The target was a siderophore-interacting protein from Microbacterium. Its site combined helical patches, strand residues and surrounding loops, offering acidic and basic side chains, exposed backbone and several aromatic rings.

Target sequence: MGWTGYGLHWHPGDAGRFLIIADETAFPAVRGILDSLGPDARAEVILECGHPADDLISPAAPDTTRVHRVLRDAPDSTAIERAVHAWGATHGASAREDTAFYAWIAGESGMTTGIRRYLTSDLGIPKDRVSFLGYWRRGGPLVG

Starting minibinder, 76 residues: SLKEVAEEFARTGKVSDETAKKVLEEAKEKGANIEALKEQFSGDPRLLVISAAFIILRKEPGMRLPFLEAVAKALQ

Backbone model:
């Protein structure tokens, strides 16, 4: 049984190199994205987990995909941001210059906004190659 | 409740509209952006509910392991 319905915020165009960043609320979407990738796609996936058992539903990694799982170390953890910064120190320059690169970020709104800002402002990756979506926000309900 | 979601997934591999509504309302109370979730998962109510349940679990973690085991089993 496969995952379906990964939605409208996945718009990679002709991209073939992916950075996918998510907390566990977006794991179903990530599973669908990875299932949709062709055999030539290369993906790096950074997943924030709240519990080791989150691996039970974490995305399967095809051979061309590397999955790095980061366990939250506090309720307001910055562990996933630190992992993305480590990625950027190694791969940011090449990603900036690669027109086949596409990044997708989903989960808590502060995390998605902050990581998007890092990728676009600090690393210089064009905004049209970075997609992000906040599924929820820390601090309670949104006022409509 | 999350118990209802876990039981339905374990039994049928699906979640009823009734249970889905309850979970979405609880997730909204806990900070979920329901419009974003619906946009992302417009074609699959199972994935919508699973994502919403994880938002609830960010605030009430005691059901995390039973929920994960039930969902993983149902999605085999």
């Amino acid at each position: 049984m496969g995952w379906t319905g990964y939605g409208l915020h996945w718009h990679p165009g002709d991209a073939g190199r992916f950075l996918i960043i998510a907390d566990e609320t977006a794991f179903p979407a990530v599973r669908g994205i990875l299932d949709s990738l062709g055999p030539d796609a290369r993906a790096e996936v950074i997943l924030e987990c709240g519990h080791p058992a989150d691996d039970l539903i974490s995305p399967a990694a095809p051979d061309t995909t590397r999955v790095h799982r980061v366990l939250r170390d506090a309720p307001d953890s910055t562990a996933i941001e630190r992992a993305v910064h480590a990625w950027g120190a190694t791969h940011g320059a090449s990603a900036r210059e690669d027109t086949a690169f596409y990044a997708w970020i989903a989960g808590e709104s502060g995390m998605t906004t902050g990581i998007r800002r890092y990728l676009t402002s600090d690393l210089g990756i064009p905004k049209d190659r970075v997609s992000f979506l906040g599924y929820w926000r820390r601090g309670g309900p949104l006022v409509g | 409740s999350l118990k209802e979601v876990a039981e339905e997934f374990a039994r049928t591999g699906k979640v009823s509209d009734e249970t889905a509504k309850k979970v979405l309302e609880e997730a909204k109370e806990k900070g979920a952006n329901i419009e974003a979730l619906k946009e992302q998962f417009s074609g699959d109510p199972r994935l919508l509910v699973i994502s919403a349940a994880f938002i609830i679990l960010r605030k009430e973690p005691g059901m995390r392991l039973p929920f994960l085991e039930a969902v993983a089993k149902a999605l085999q």

Every statement about binding here rests on computed structures, and nothing was measured. Each candidate carried one or more swaps in the binder and was compared with the baseline, the best design up to that point.

The first candidate, G43N, scored level with the starting design. In a binder loop where glycine had made no lasting contact, asparagine reached the target's Gly5 and Tyr6. Contacts with target Trp3 and His51 faded elsewhere, perhaps offsetting the gain, and the swap was not kept.

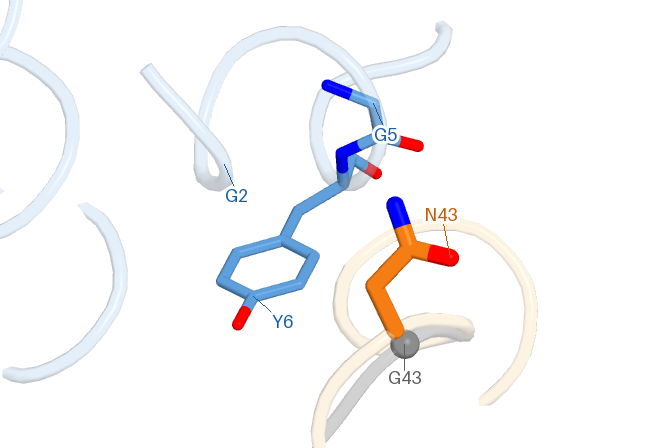
G43N near target Gly5 and Tyr6, with the old side chain in gray, the new one in orange and target residues in blue. Only one of the repeated predictions is pictured each time, with dashes for its possible hydrogen bonds; only those that persist from model to model count as bonds in the text.

E29P, R58T and Q76R together also left the prediction about unchanged and were set aside. Binder positions 29 and 76 had little or no contact. Arg58, in the binder's fourth helix, had formed a salt bridge with target Asp23 while lying close to target Arg72 and Arg138. Threonine removed both the attraction and the likely repulsion, which may have cancelled out.

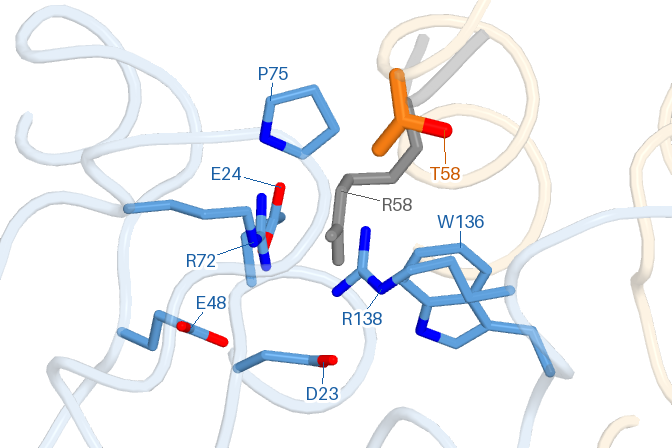
R58T with target Asp23, Glu24, Arg72, Trp136 and Arg138.

F41Y was predicted to bind better and became the baseline. The ring, in the binder's third helix, still lay against the target's Pro28 and Ala29, though no longer Tyr135, and its new hydroxyl hydrogen-bonded to the backbone of target Thr25. Tyrosine apparently suited a nonpolar patch with a polar backbone group at its edge.

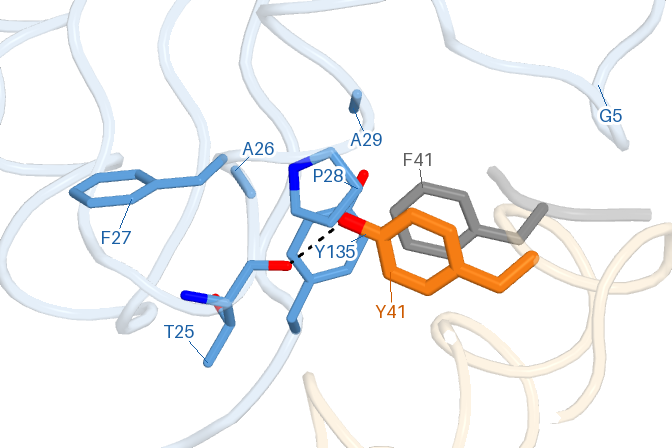
F41Y with target Thr25, Pro28, Ala29 and Tyr135.

Y41L, F54Y and L68A came out ahead in the prediction, and all were carried forward. Leu41 gave up the hydrogen bond but still covered target Pro28 and Ala29. In the binder's fourth helix, Tyr54 kept the contact with target Glu24 and exchanged Ile57 for Thr25 and Asp54, plausibly a good setting for a more polar ring. Ala68, in the fifth helix, withdrew from target Asp54 and Ile57 and retained only Ala53. No single swap could be credited.

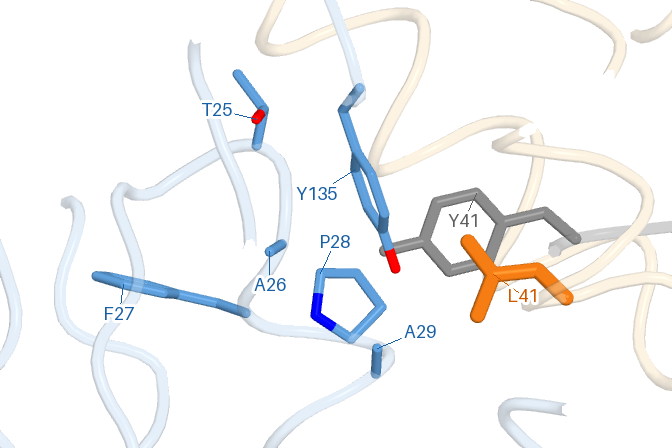
Y41L with target Thr25, Pro28, Ala29 and Tyr135.

The candidate with G31S, E39L, I50M and V71T scored below the baseline. The binder's loop residue Gly31 had made a backbone-to-backbone hydrogen bond with target Arg137, whereas serine only rested against it. Leu39 lost glutamate's contact with target Leu8, while Met50 and Thr71 kept their predecessors' partners. Glycine may have allowed a loop shape that favored the bond, but the swaps were not separated.

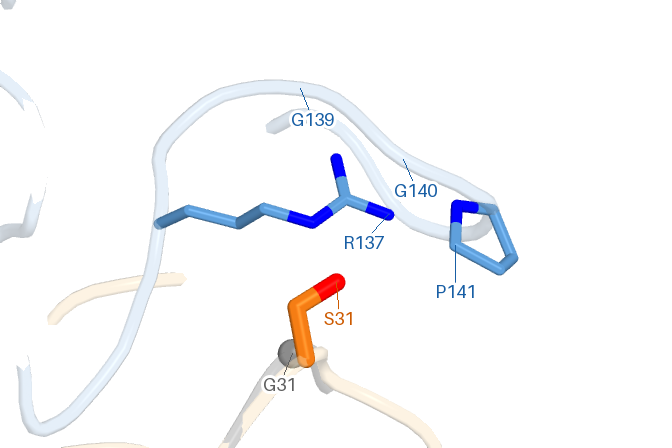
G31S beside target Arg137, Gly140 and Pro141.

With A36V, L41Y, L47A and I55V, predicted binding improved, and this became the baseline. The binder's Val36 reached target Tyr135 as well as Leu133. The restored Tyr41 hydrogen-bonded to the backbone of target Thr25 and Ala29 and touched Pro28 and Tyr135. The smaller Ala47 and Val55 still met target Pro28 and Trp136, respectively. Binder Gln40 also gained a bond to the backbone of target Leu8, suggesting that the third helix had settled more closely.

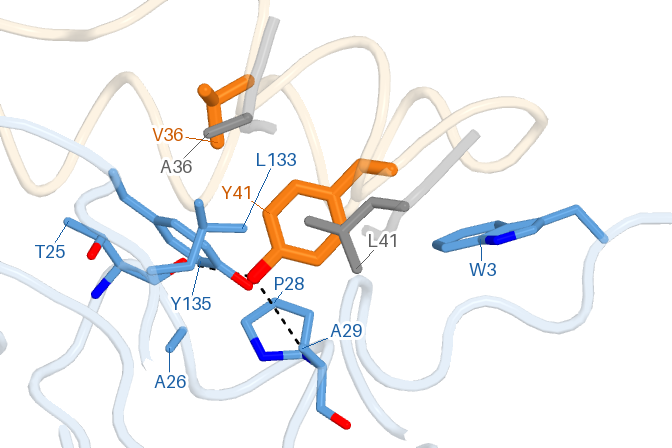
L41Y and A36V with target Thr25, Pro28, Ala29, Leu133 and Tyr135.

A32F, Y41F and S42L fell far behind in the prediction. Without its hydroxyl, the binder's Phe41 lost both backbone bonds and shifted from target Pro28 and Ala29 toward Trp3. In the binder's loops, Phe32 only grazed target Tyr135 and Trp136, as alanine had, and position 42 stayed out of contact. The lost bonds were a plausible cost, though added loop bulk could also have mattered.

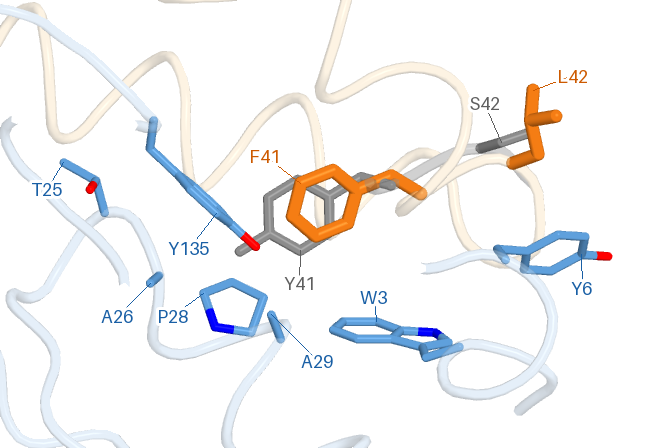
Y41F and S42L with target Trp3, Thr25, Pro28, Ala29 and Tyr135.

L37W, Q40I and S42W were predicted to bind far worse. The amide-bearing Gln40 had hydrogen-bonded to target Tyr135 and the Leu8 backbone. Isoleucine made neither bond, and binder Tyr41 also lost its bond to target Thr25. Trp37 added a bond to the Tyr135 backbone, evidently without making up the loss, and Trp42 found no steady partner.

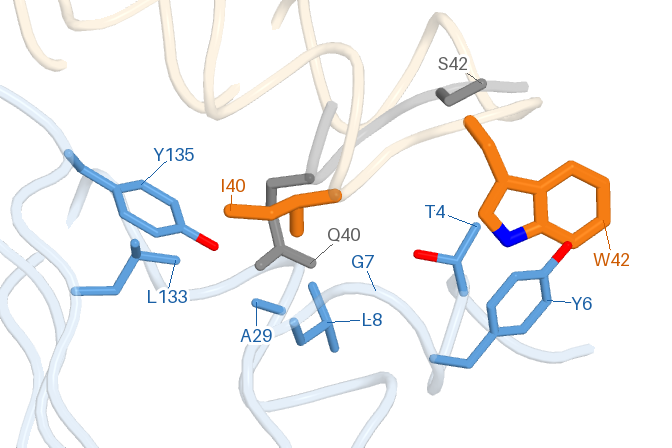
Q40I and S42W with target Gly7, Leu8, Ala29 and Tyr135.

Y54S, V71F and L75F scored below the baseline. The binder's Tyr54 had by now formed a hydrogen bond with target Asp54. Serine lost that contact and bonded to the target's Thr25 backbone instead. In the binder's fifth helix, both new phenylalanines left target Leu56, although Phe75 found Pro28. Larger hydrophobic groups did not appear to fit this edge better.

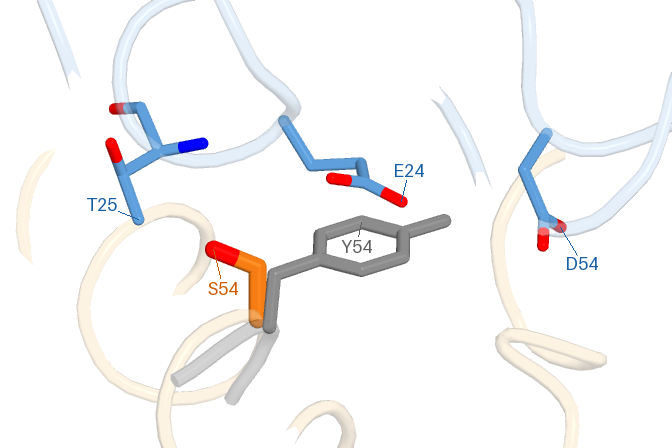
Y54S with target Glu24, Thr25 and Asp54.

A72K made no clear difference to the score and was not adopted. Alanine in the binder's fifth helix had no stable contact in this baseline, and lysine merely brushed target Pro52, Ala53, Asp55 and Leu56, forming no salt bridge.

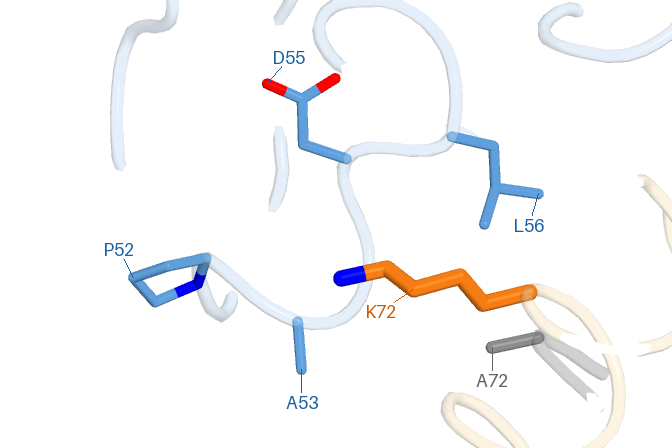
A72K near target Pro52, Ala53, Asp55 and Leu56.

Predicted binding dropped sharply with V55P alone. Proline still touched target Trp136, but its neighbors changed partners: binder Tyr54 bonded to target Arg72 instead of Asp54, and binder Arg58 lost its salt bridge with target Asp23. Proline lacks the backbone hydrogen that a helix needs, so it probably distorted the fourth helix.

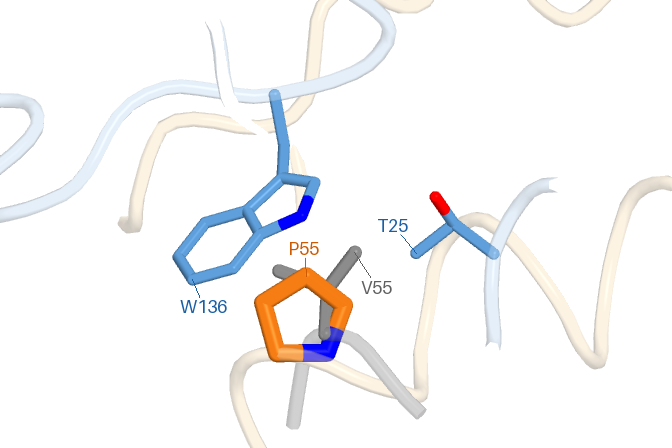
V55P with target Thr25 and Trp136.

Y54M, V71A and L75F came out behind in the prediction. The binder's Met54 lay against target Glu24, Thr25 and Ile57 but offered no hydroxyl to Asp54. Ala71 and Phe75 both lost target Leu56. Binder Ala68 and Ala72 moved into contact with that leucine, apparently an insufficient replacement.

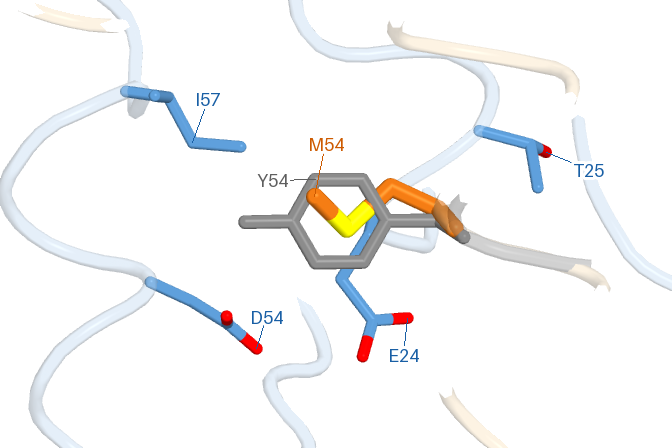
Y54M with target Glu24, Thr25, Asp54 and Ile57.

The combination of E39S, Y41Q, K59A and L65M was predicted to bind worse. The binder's Gln41 made a backbone hydrogen bond with target Trp3 but abandoned all of tyrosine's contacts, suggesting that polarity could not replace the ring. Ser39 moved from target Leu8 to Gly7, and binder Gln40 lost Leu8 too. Met65 let go of target His51, while Ala59 gave up only faint contacts.

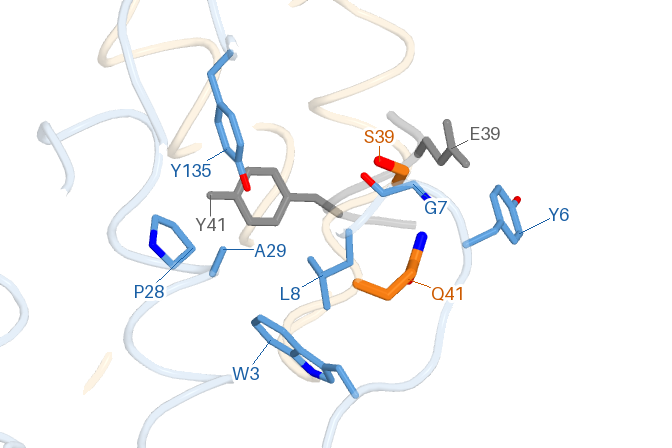
Y41Q and E39S with target Trp3, Gly7, Leu8, Pro28 and Tyr135.

A32I scored far below the baseline. Like alanine, isoleucine only skimmed target Tyr135 and Trp136, so the contacts did not explain the drop. A branched side chain may have strained the binder loop, whose Gly31 and Asn33 paired with the target's backbone. This also raised the possibility that A32F had contributed to the earlier large loss.

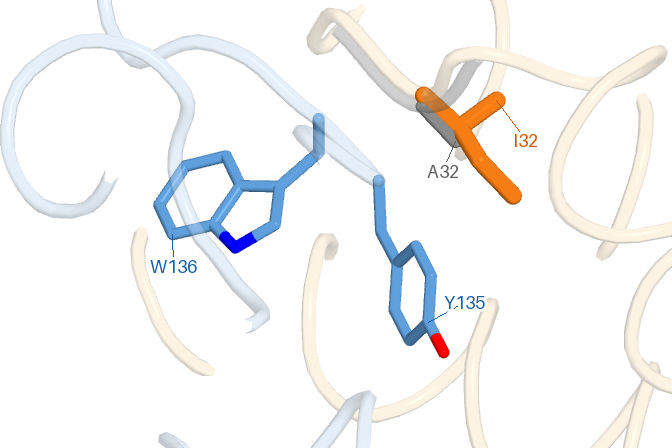
A32I beside target Tyr135 and Trp136.

I50K, Y54L and V71S trailed the baseline in the prediction. The binder's Leu54 kept target Glu24 but lost Asp54 and its hydrogen bond. Ser71 no longer met target Leu56, and Lys50 remained as peripheral as isoleucine. Every replacement of Tyr54 had come with a swap at position 71, so their effects could not be told apart.

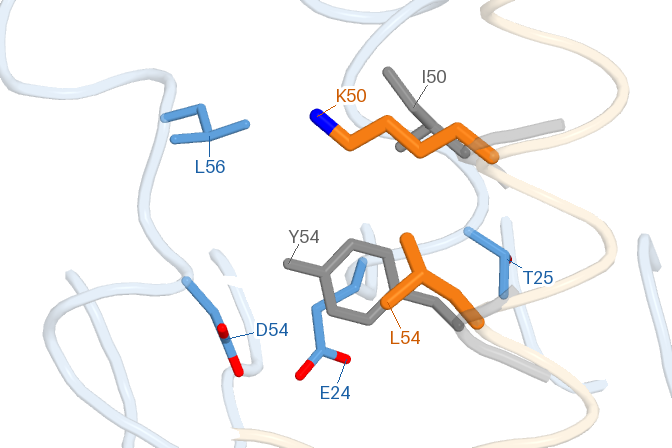
Y54L and I50K with target Glu24, Thr25, Asp54 and Leu56.

Q40L, A47N, L65E and L75G were predicted to bind much worse. The binder's Leu40 touched target Leu8, Leu133 and Tyr135 but, like isoleucine before it, made neither of glutamine's hydrogen bonds. Asn47 and Glu65 set polar groups against target Pro28 and His51, respectively, and Gly75 lost target Leu56. The missing amide was a likely contributor, though it was never removed alone.

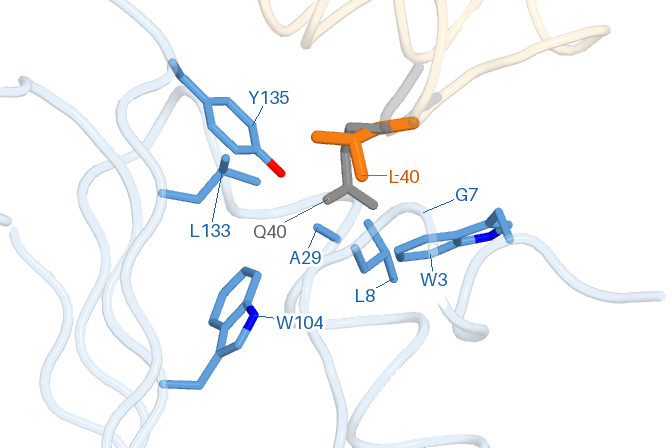
Q40L with target Gly7, Leu8, Ala29, Leu133 and Tyr135.

The best design carried A36V, F41Y, L47A, F54Y, I55V and L68A. It scored far above the starting design, and its interface was predicted with confidence.

Final sequence: SLKEVAEEFARTGKVSDETAKKVLEEAKEKGANIEVLKEQYSGDPRALVISAAYVILRKEPGMRLPFAEAVAKALQ

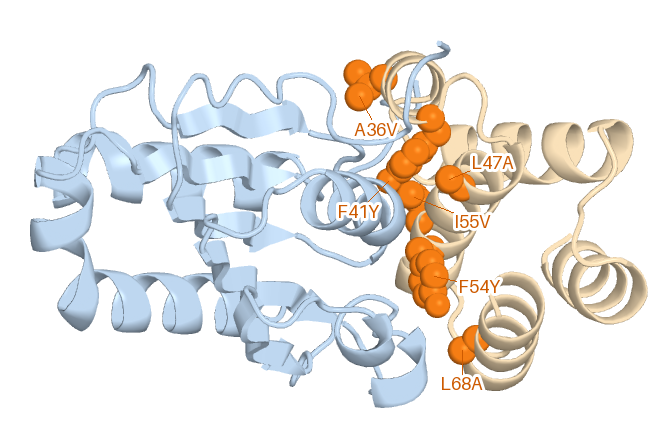
The final complex, with the target in pale blue, the binder in pale orange and side chains that differ from the start as orange spheres.

For this target, the predictions favored a third helix that combined nonpolar contact with well-placed hydrogen bonds. Binder Tyr41 covered target Pro28 and Ala29 while bonding to the backbone, and it was the only gain shown by a single swap, although leucine there also appeared in an improved design. Binder Gln40 linked target Leu8 and Tyr135, with Val36 and Leu37 against the Tyr135 ring. The preceding loop did best with small residues, Gly31 and Ala32, near target residues Tyr135 to Arg137.

With less certainty, the predictions favored binder Tyr54 facing target Asp54, compact side chains at binder positions 47, 55 and 68, and aliphatic Val71 and Leu75 against target Leu56. They argued most directly against isoleucine at binder position 32 and proline at 55 and, from combined swaps, against other bulk at 32 or a purely hydrophobic side chain at 40.